# Designing a minibinder against a Pseudomonas pyocin immunity protein

The target was a pyocin immunity protein from the Pseudomonas putida group.

Target sequence: MNITQLKTYLDNLGRPLDELVAESIFPSGPILEPFPESLSIFIEPVPGLTASFWAETRAFESISVLLVEGFSEAPVYAHALPEPYSVCKSRESALKIFGEPMLSKGPFKMPIVLQELGGWDKFALTSMGYPELAIVVDYDVQLNVTGFAFTVKETGYERDRAEAQSLIAASEPHRS

Starting binder sequence: MKEKKILKLTVEAIIFGGDPTDEAKKVAKKLGLPIVYHPSKRMSSEKIEYAKEVYELVKKELEK

This is the structural model for those sequences.
């Protein structure tokens, strides 16, 4: 993926799927729905890329790049990325490039597949000229980069989770 | 919040991670399904089968 192709994805985060298909930014191919009426739906534009959309609004929320095979047998992205992403090989490099993360997760084991992952960091993309976007950097257990996800800062999940969590707190389990 | 929304948020949290609701934590603990903090969302045939299994387990638990 060259810088122009990446810029195209980043400039169109937040836009509806139907407009992006009409503009040939995404193909009109199959939409992946992981469960009935799932909150997120997906496209695989090419092997190793995953575009995610919020099903209710159909808004483009993230584009993910898989660089190393993870706990699934999903295809790895076979092409180079532009700088600085092409030289971002470790957590140490990610911290130098993107600064302090907004949110982080340390190492954990996946259930069922028994694979250990090195966690992830979520950074603002403000220094890259995208103040309304974030990047998630995924790691293996040696803190080598295994993938990137470019995302809107607030997803439909985060909004709906906050609303649901507020209602749950107001209706404590001790109420009948 | 509608019952279907609670189910979907719970499954989304278990499969893709993020900041789970208190209900998602309770369901995941009861089912022995650790919440997967994996915000780089990926979909494949294998991942869809996992997601369908999680969906059915959570749906069954919430219908009790």
């Amino acid at each position: 993926m060259n810088i122009t192709q990446l810029k195209t994805y980043l400039d169109n985060l937040g836009r509806p799927l139907d407009e992006l298909v009409a503009e040939s930014i995404f193909p009109s191919g199959p939409i992946l729905e992981p469960f009935p009426e799932s909150l997120s739906i997906f496209i695989e534009p090419v092997p190793g890329l995953t575009a995610s959309f919020w099903a209710e609004t159909r808004a483009f929320e993230s584009i993910s790049v898989l660089l190393v095979e993870g706990f699934s047998e999903a295809p790895v992205y076979a092409h180079a990325l532009p700088e600085p992403y092409s030289v971002c090989k470790s957590r140490e490099s990610a911290l130098k490039i993107f600064g302090e993360p907004m949110l982080s997760k340390g190492p954990f084991k996946m259930p069922i597949v028994l694979q250990e992952l090195g966690g992830w960091d979520k950074f603002a993309l403000t220094s890259m000229g995208y103040p309304e976007l974030a990047i998630v950097v995924d790691y293996d257990v040696q803190l080598n980069v295994t993938g990137f996800a470019f995302t809107v800062k607030e997803t439909g999940y985060e909004r709906d989770r906050a609303e649901a969590q507020s209602l749950i707190a107001a209706s404590e389990p001790h109420r009948s | 919040m509608k019952e279907k929304k609670i189910l979907k948020l719970t499954v989304e949290a278990i499969i893709f991670g993020g900041d789970p609701t208190d209900e998602a934590k309770k369901v995941a603990k009861k089912l022995g399904l650790p919440i997967v903090y994996h915000p780089s969302k990926r979909m494949s045939s294998e991942k869809i089968e996992y997601a369908k299994e999680v969906y059915e387990l959570v749906k069954k638990e919430l219908e009790k």

The structures and binding outcomes described here were all computed, not measured.

## Helix 3 and the central loop

The first design combined Y50W and Y55L in the binder's helix 3. Y50 had no stable contact, while Y55 rested on target F35 and P36. The pair was predicted to weaken binding. W50 found no steady partner and L55 reached only F35, suggesting that leucine covered this nonpolar patch less well than a ring.

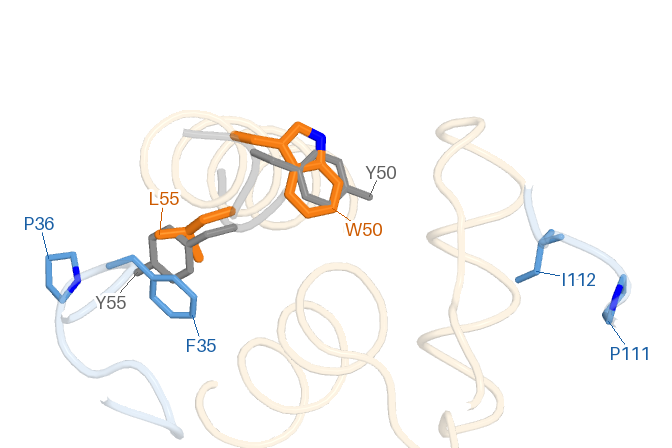
Y55L and Y50W near target F35, P36, P111 and I112, with old side chains gray, new ones orange and target residues blue. Dashes in these pictures mark polar contacts in a single prediction; the text counts only contacts that most of the models share.

Next came A13F in helix 1, where alanine grazed target Y157, and R42M in the central loop, where arginine lay against target L66. This design was predicted to bind worse. F13 still only grazed Y157. M42 touched target T50, S64 and L66, but the added packing may not have compensated for losing a positive charge near target D138.

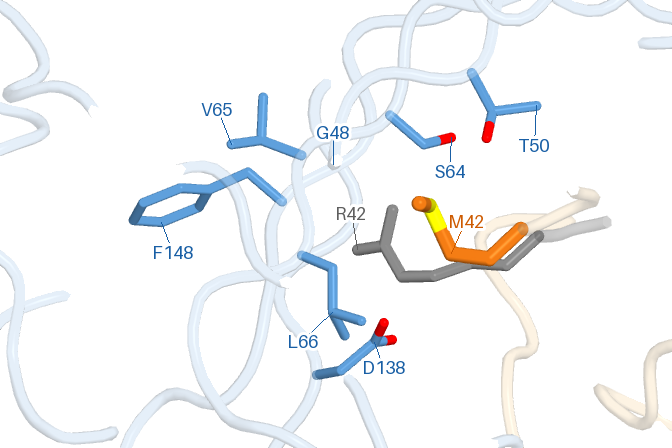
R42M among target T50, S64, L66 and D138.

T21Y replaced a threonine that brushed target R161 and Q165, while E46N replaced a glutamate without a steady partner. Predicted binding was essentially unchanged. Y21 lay against target R161, Q165 and I168, and N46 skimmed target E73. Binder D19 and Y37 lost backbone hydrogen bonds, possibly cancelling the gain.

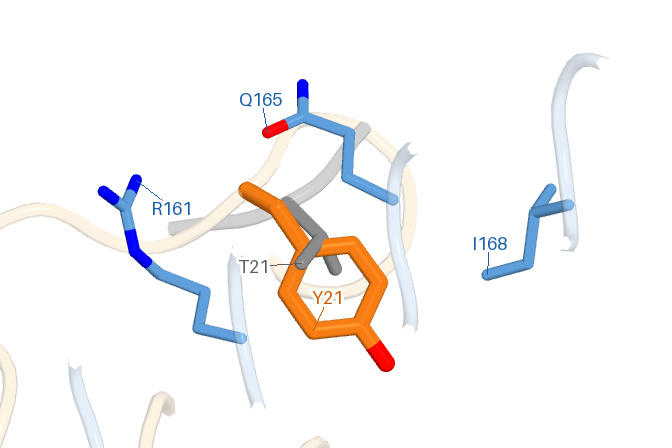
T21Y beside target R161, Q165 and I168, with the old binder overlaid on the new pose.

Y37S and R42G changed two central loop residues: Y37 packed against target W120 and made a backbone hydrogen bond to it, and R42 touched target L66. Together they were predicted to weaken binding. Both replacements made only glancing contact, and binder K41 lost its hydrogen bonds. Smaller side chains probably left the loop poorly supported.

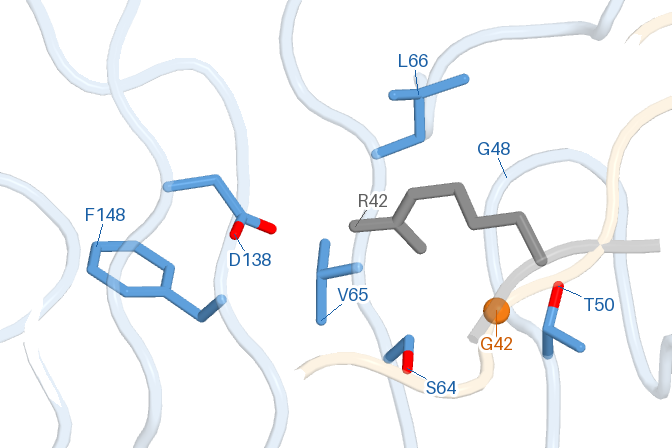
R42G near target T50, S64, L66 and D138.

## The target's P34–L39 loop and the surface around D138

K8Y was paired with A51I. Binder K8 lay across target F35, E37 and L39, with a salt bridge and a hydrogen bond to E37; A51 sat against target P34. The design was predicted to bind far worse, and no reliable pose emerged. Losing the charge pair or crowding P34 could each have been responsible.

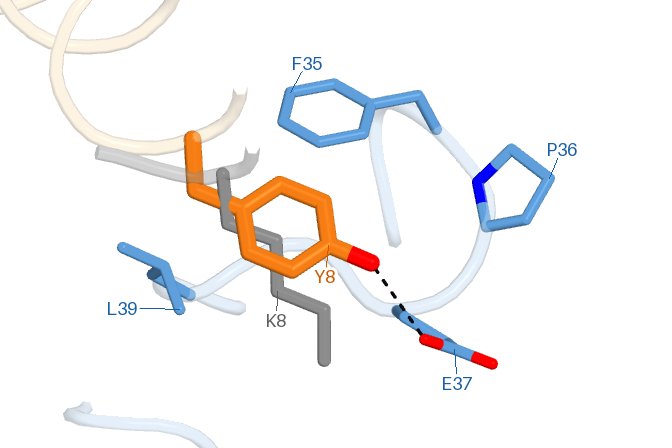
K8Y beside target F35, P36, E37 and L39.

K2S changed a residue with no stable contact, and R42K shortened the side chain touching target L66. These mutations were predicted to strengthen binding, making this the best design so far. S2 remained unengaged, while K42 formed a salt bridge with target D138, which lost its hydrogen bond to binder S40. Lysine may have placed its charge better than arginine did.

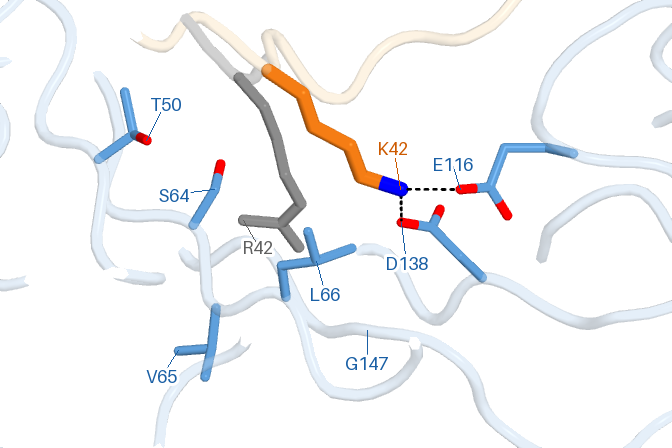
R42K among target T50, S64, L66 and D138.

With K2S and R42K carried forward, the next design added P20E and S40E. Binder P20 made a backbone hydrogen bond to target R161, and binder S40 lightly touched target V136 and A149. Binding was predicted to weaken sharply. E20 lost that bond, and binder D22 lost its bonds to target Q165. E40 reached A149 but brought negative charge near target D138, a plausible source of repulsion.

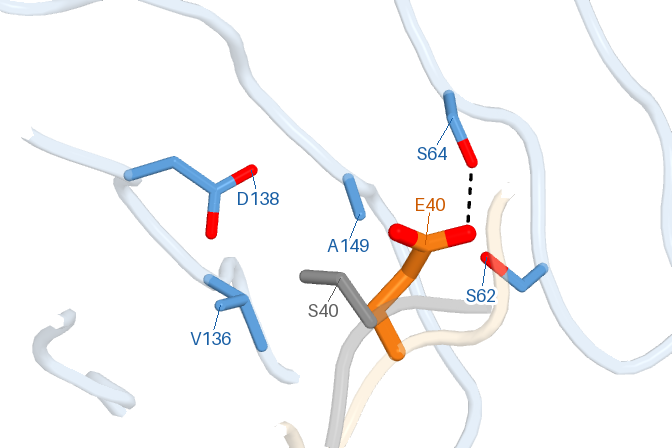
S40E near target S62, V136, D138 and A149.

## Helices 1 and 3 and the neighboring loop

L9Q and V11I both fell in helix 1, where L9 nestled among target L39, Y157, D160 and R161, and V11 touched target F35. The design was predicted to bind much worse. I11 kept its contact, but Q9 only skimmed leucine's partners, and binder D19, P20 and D22 lost backbone hydrogen bonds. The site probably needed leucine's nonpolar shape.

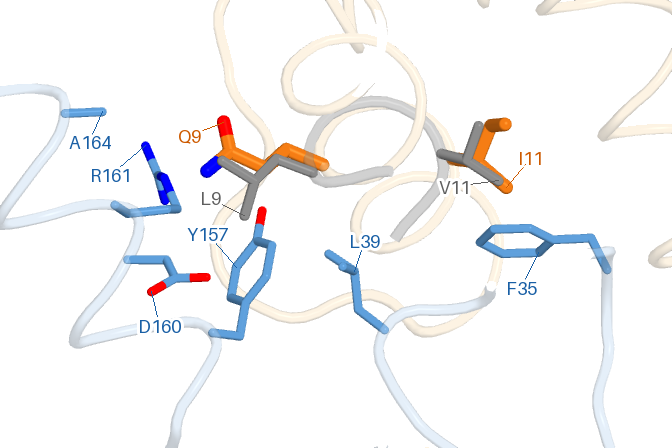
L9Q and V11I near target F35, L39, Y157, D160 and R161.

A51I and K52E altered two binder residues beside target P34, which A51 packed against and K52 barely reached. The pair was predicted to weaken binding greatly. The binder shifted, and neither new residue held a contact. As with the earlier A51I design, a branched side chain may have been too bulky here.

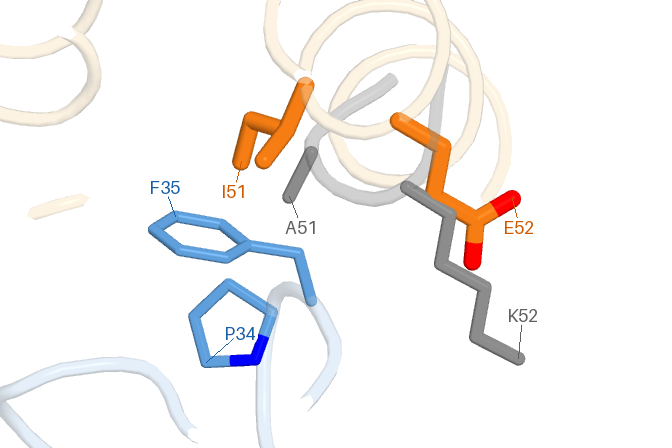
A51I and K52E beside target P34 and F35.

I15T replaced an isoleucine resting on target F35, and S44Y a serine that brushed target L32, E44 and A74. This design was predicted to bind about as well as the best design so far, and was not kept. T15 let go of F35 while Y44 settled against A74, perhaps an even trade.

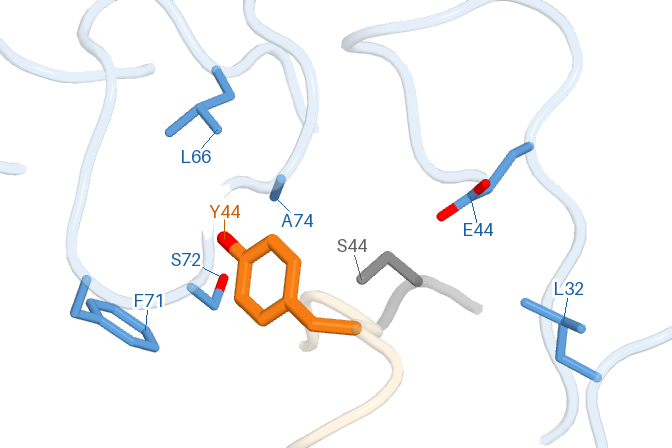
S44Y near target L32, E44, S72 and A74.

S40P and M43N came next. Binder S40 grazed target V136 and A149; M43 packed against target P34 and F42 and made a backbone hydrogen bond to target T50. The result was predicted to bind far worse. The pose moved, P40 had no steady contact, and N43 touched target L32 and F42. Binder Y37 and P39 lost their packing against target W120, suggesting a displaced central loop.

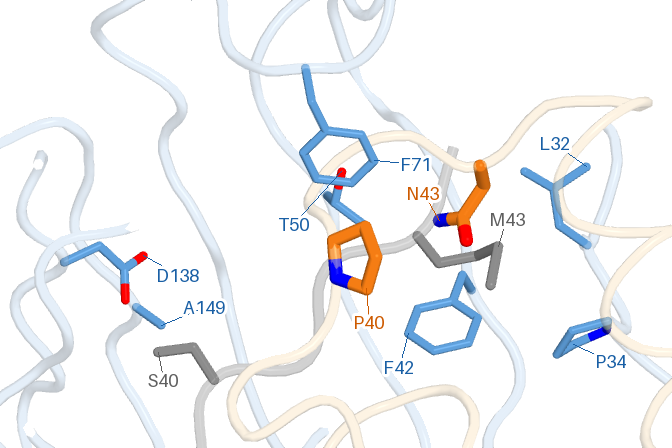
M43N and S40P near target L32, P34, F42, T50 and A149.

E12R was combined with A13M. Binder E12 touched target F35, L39 and Y157 and hydrogen-bonded to the side chain and backbone of target S40; A13 skimmed Y157. Binding was predicted to weaken substantially. R12 kept one S40 bond and the Y157 contact, and M13 reached Y157 and target R161. However, the pose shifted and binder D19, P20 and D22 lost backbone bonds, so the larger residues may have pushed that segment away.

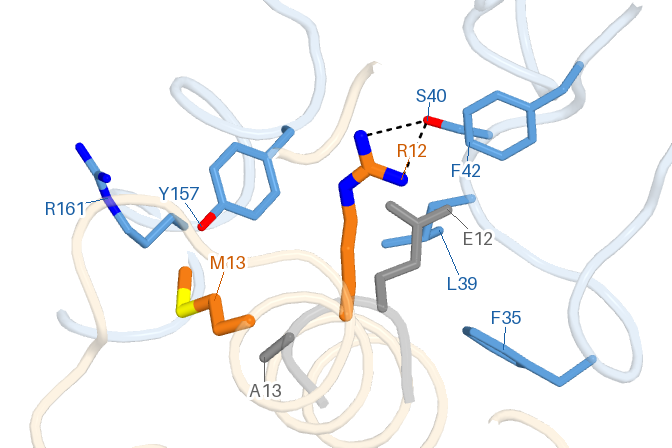
E12R and A13M near target F35, L39, S40, Y157 and R161.

L9I changed the leucine among target L39, Y157, D160 and R161, while M43Q changed the methionine against target P34 and F42. This design was predicted to bind much worse. I9 kept its partners except R161, but Q43 held none. A polar amide probably suited that nonpolar patch poorly, although isoleucine's different branching may also have mattered.

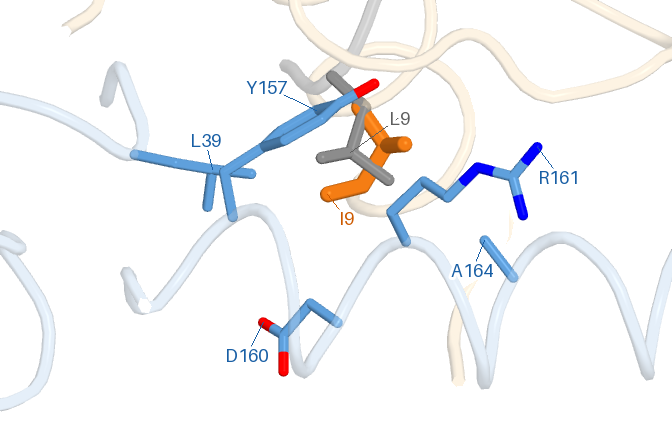
L9I among target L39, Y157, D160 and R161.

L9E put a charge in the same leucine site, alongside I48L, where isoleucine touched target P34. The mutations were predicted to weaken binding severely. L48 touched target L32 instead, E9 made no stable contact, and binder K5 lost its salt bridge to target D160. Glutamate likely fitted badly in a partly nonpolar site beside that aspartate.

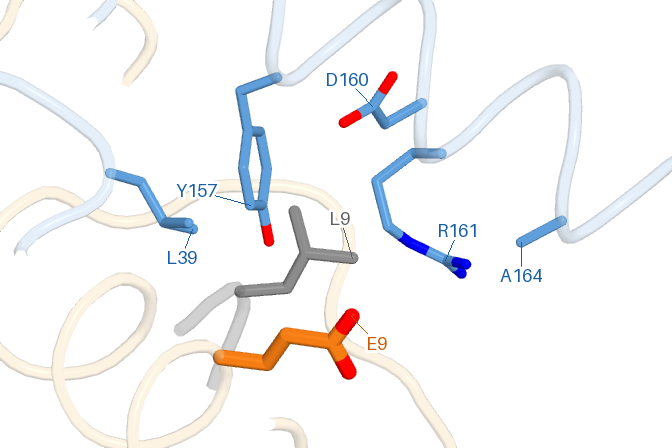
L9E near target L39, Y157, D160 and R161.

## The edges of the interface and the central loop

K5R and P20I followed. Binder K5 touched target L39 and paired with target D160, while P20's backbone bonded to target R161. The design was predicted to bind worse. R5 added a salt bridge to target E56, but the binder adopted a different pose, with I20 grazing target I112 and L114. Both replacements of P20 lost the R161 bond, hinting that proline held this loop in shape.

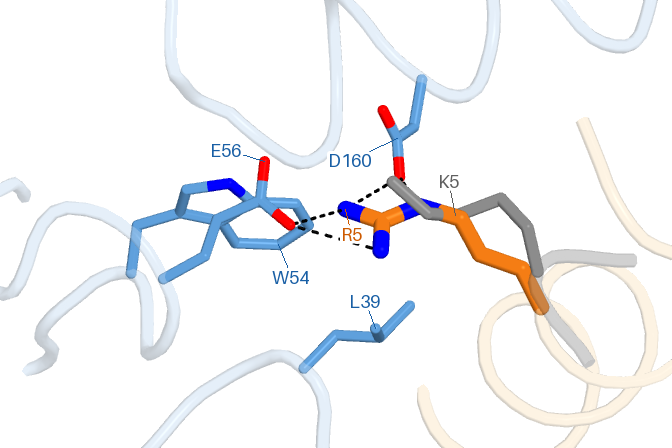
K5R near target L39, W54, E56 and D160.

T10I and P34T changed two binder residues that lacked steady target contacts. They were predicted to strengthen binding and joined the best design so far. I10 still had no stable partner and T34 only brushed target P111, so direct contacts did not explain the gain. Elsewhere, binder H38 met target F108 and binder S40 regained its bond to target D138, perhaps because the loop had relaxed.

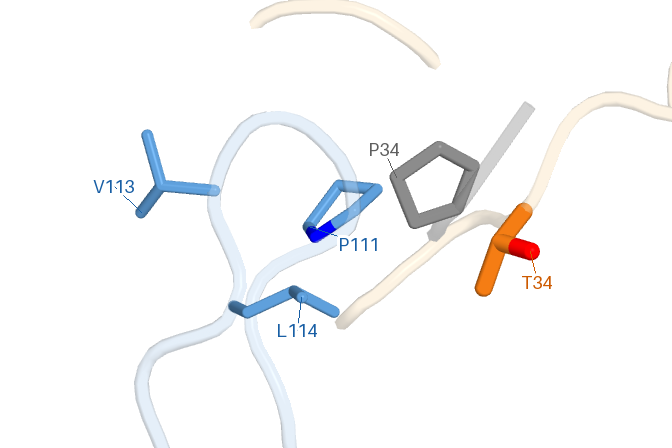
P34T near target P111, V113 and L114.

K26R replaced a helix 2 lysine that barely reached target E172, and A51W the alanine against target P34. This design was predicted to bind far worse. R26 held no contact. W51 still touched P34, but binder H38, S44 and E46 lost contacts, again consistent with too much bulk at position 51.

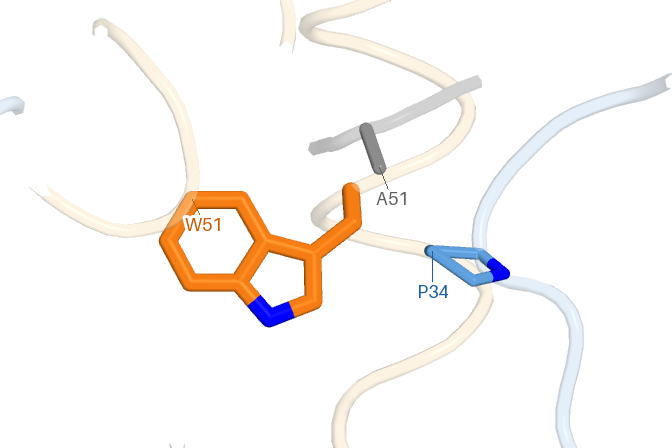
A51W beside target P34.

K42E was paired with Y55R. Binder K42 lay against target S64 and L66 and paired with target D138, while Y55 covered target F35 and P36. Binding was predicted to weaken drastically, with no dependable pose. Glutamate would be expected to repel D138, and arginine to be a poor substitute for the aromatic ring.

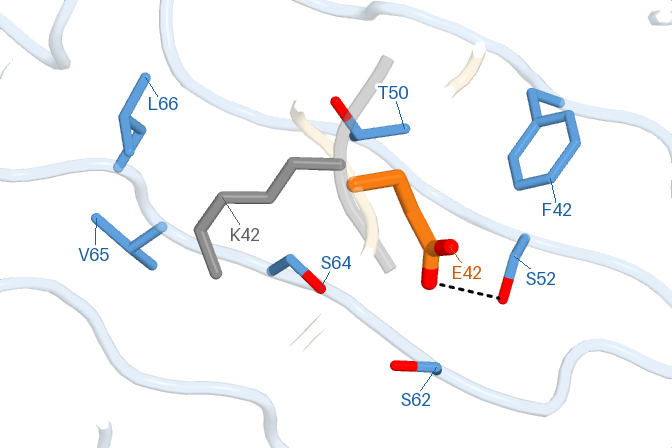
K42E near target T50, S62, S64 and L66.

K41P changed a lysine that touched target F42 and hydrogen-bonded to target S40 and, through its backbone, S64. The accompanying E46L changed a glutamate against target S72 and E73, bonded to E73's backbone but close to its negative charge. The design was predicted to bind better and was kept. P41 packed against target S40 and F42, and L46 against target P34. A stiffer loop and a nonpolar contact in place of charge repulsion may both have helped.

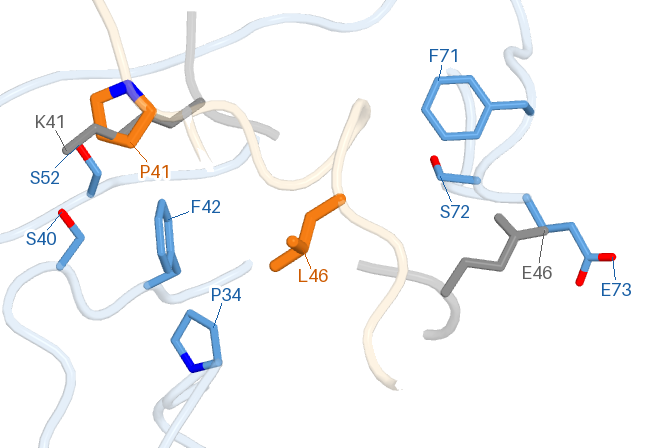
K41P and E46L near target P34, S40, F42, S72 and E73.

## What the predictions favor

That last design was the best overall, carrying K2S, T10I, P34T, K41P, R42K and E46L. It had a confidently modelled interface and was predicted to bind far better than the starting binder.

Final binder sequence: MSEKKILKLIVEAIIFGGDPTDEAKKVAKKLGLTIVYHPSPKMSSLKIEYAKEVYELVKKELEK

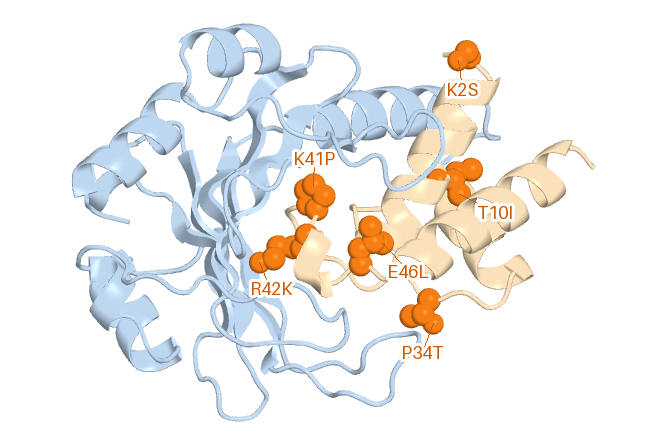
The final complex, with the target pale blue, the binder pale orange and mutated side chains as orange spheres.

Because mutations came in pairs, individual preferences remain inferences. In helix 1, the predictions favor leucine at 9 against target L39 and Y157, lysines at 5 and 8 for target D160 and E37, and glutamate at 12 for target S40. Just beyond, binder D19, P20 and D22 supply backbone hydrogen bonds to target Y157, R161 and Q165.

In the central loop, they favor Y37 and P39 against target W120, a small serine at 40, proline at 41 and methionine at 43 against target F42, and lysine at 42 for target D138. The target's P34–P36 stretch suits nonpolar partners: leucine at 46, a small alanine at 51 and tyrosine at 55.

The predictions argue against acidic residues at binder positions 40 and 42, polar ones at 9 and 43, bulk at 13 and 51, and replacing P20. Extra contacts were not enough when the rest of the interface lost its hold.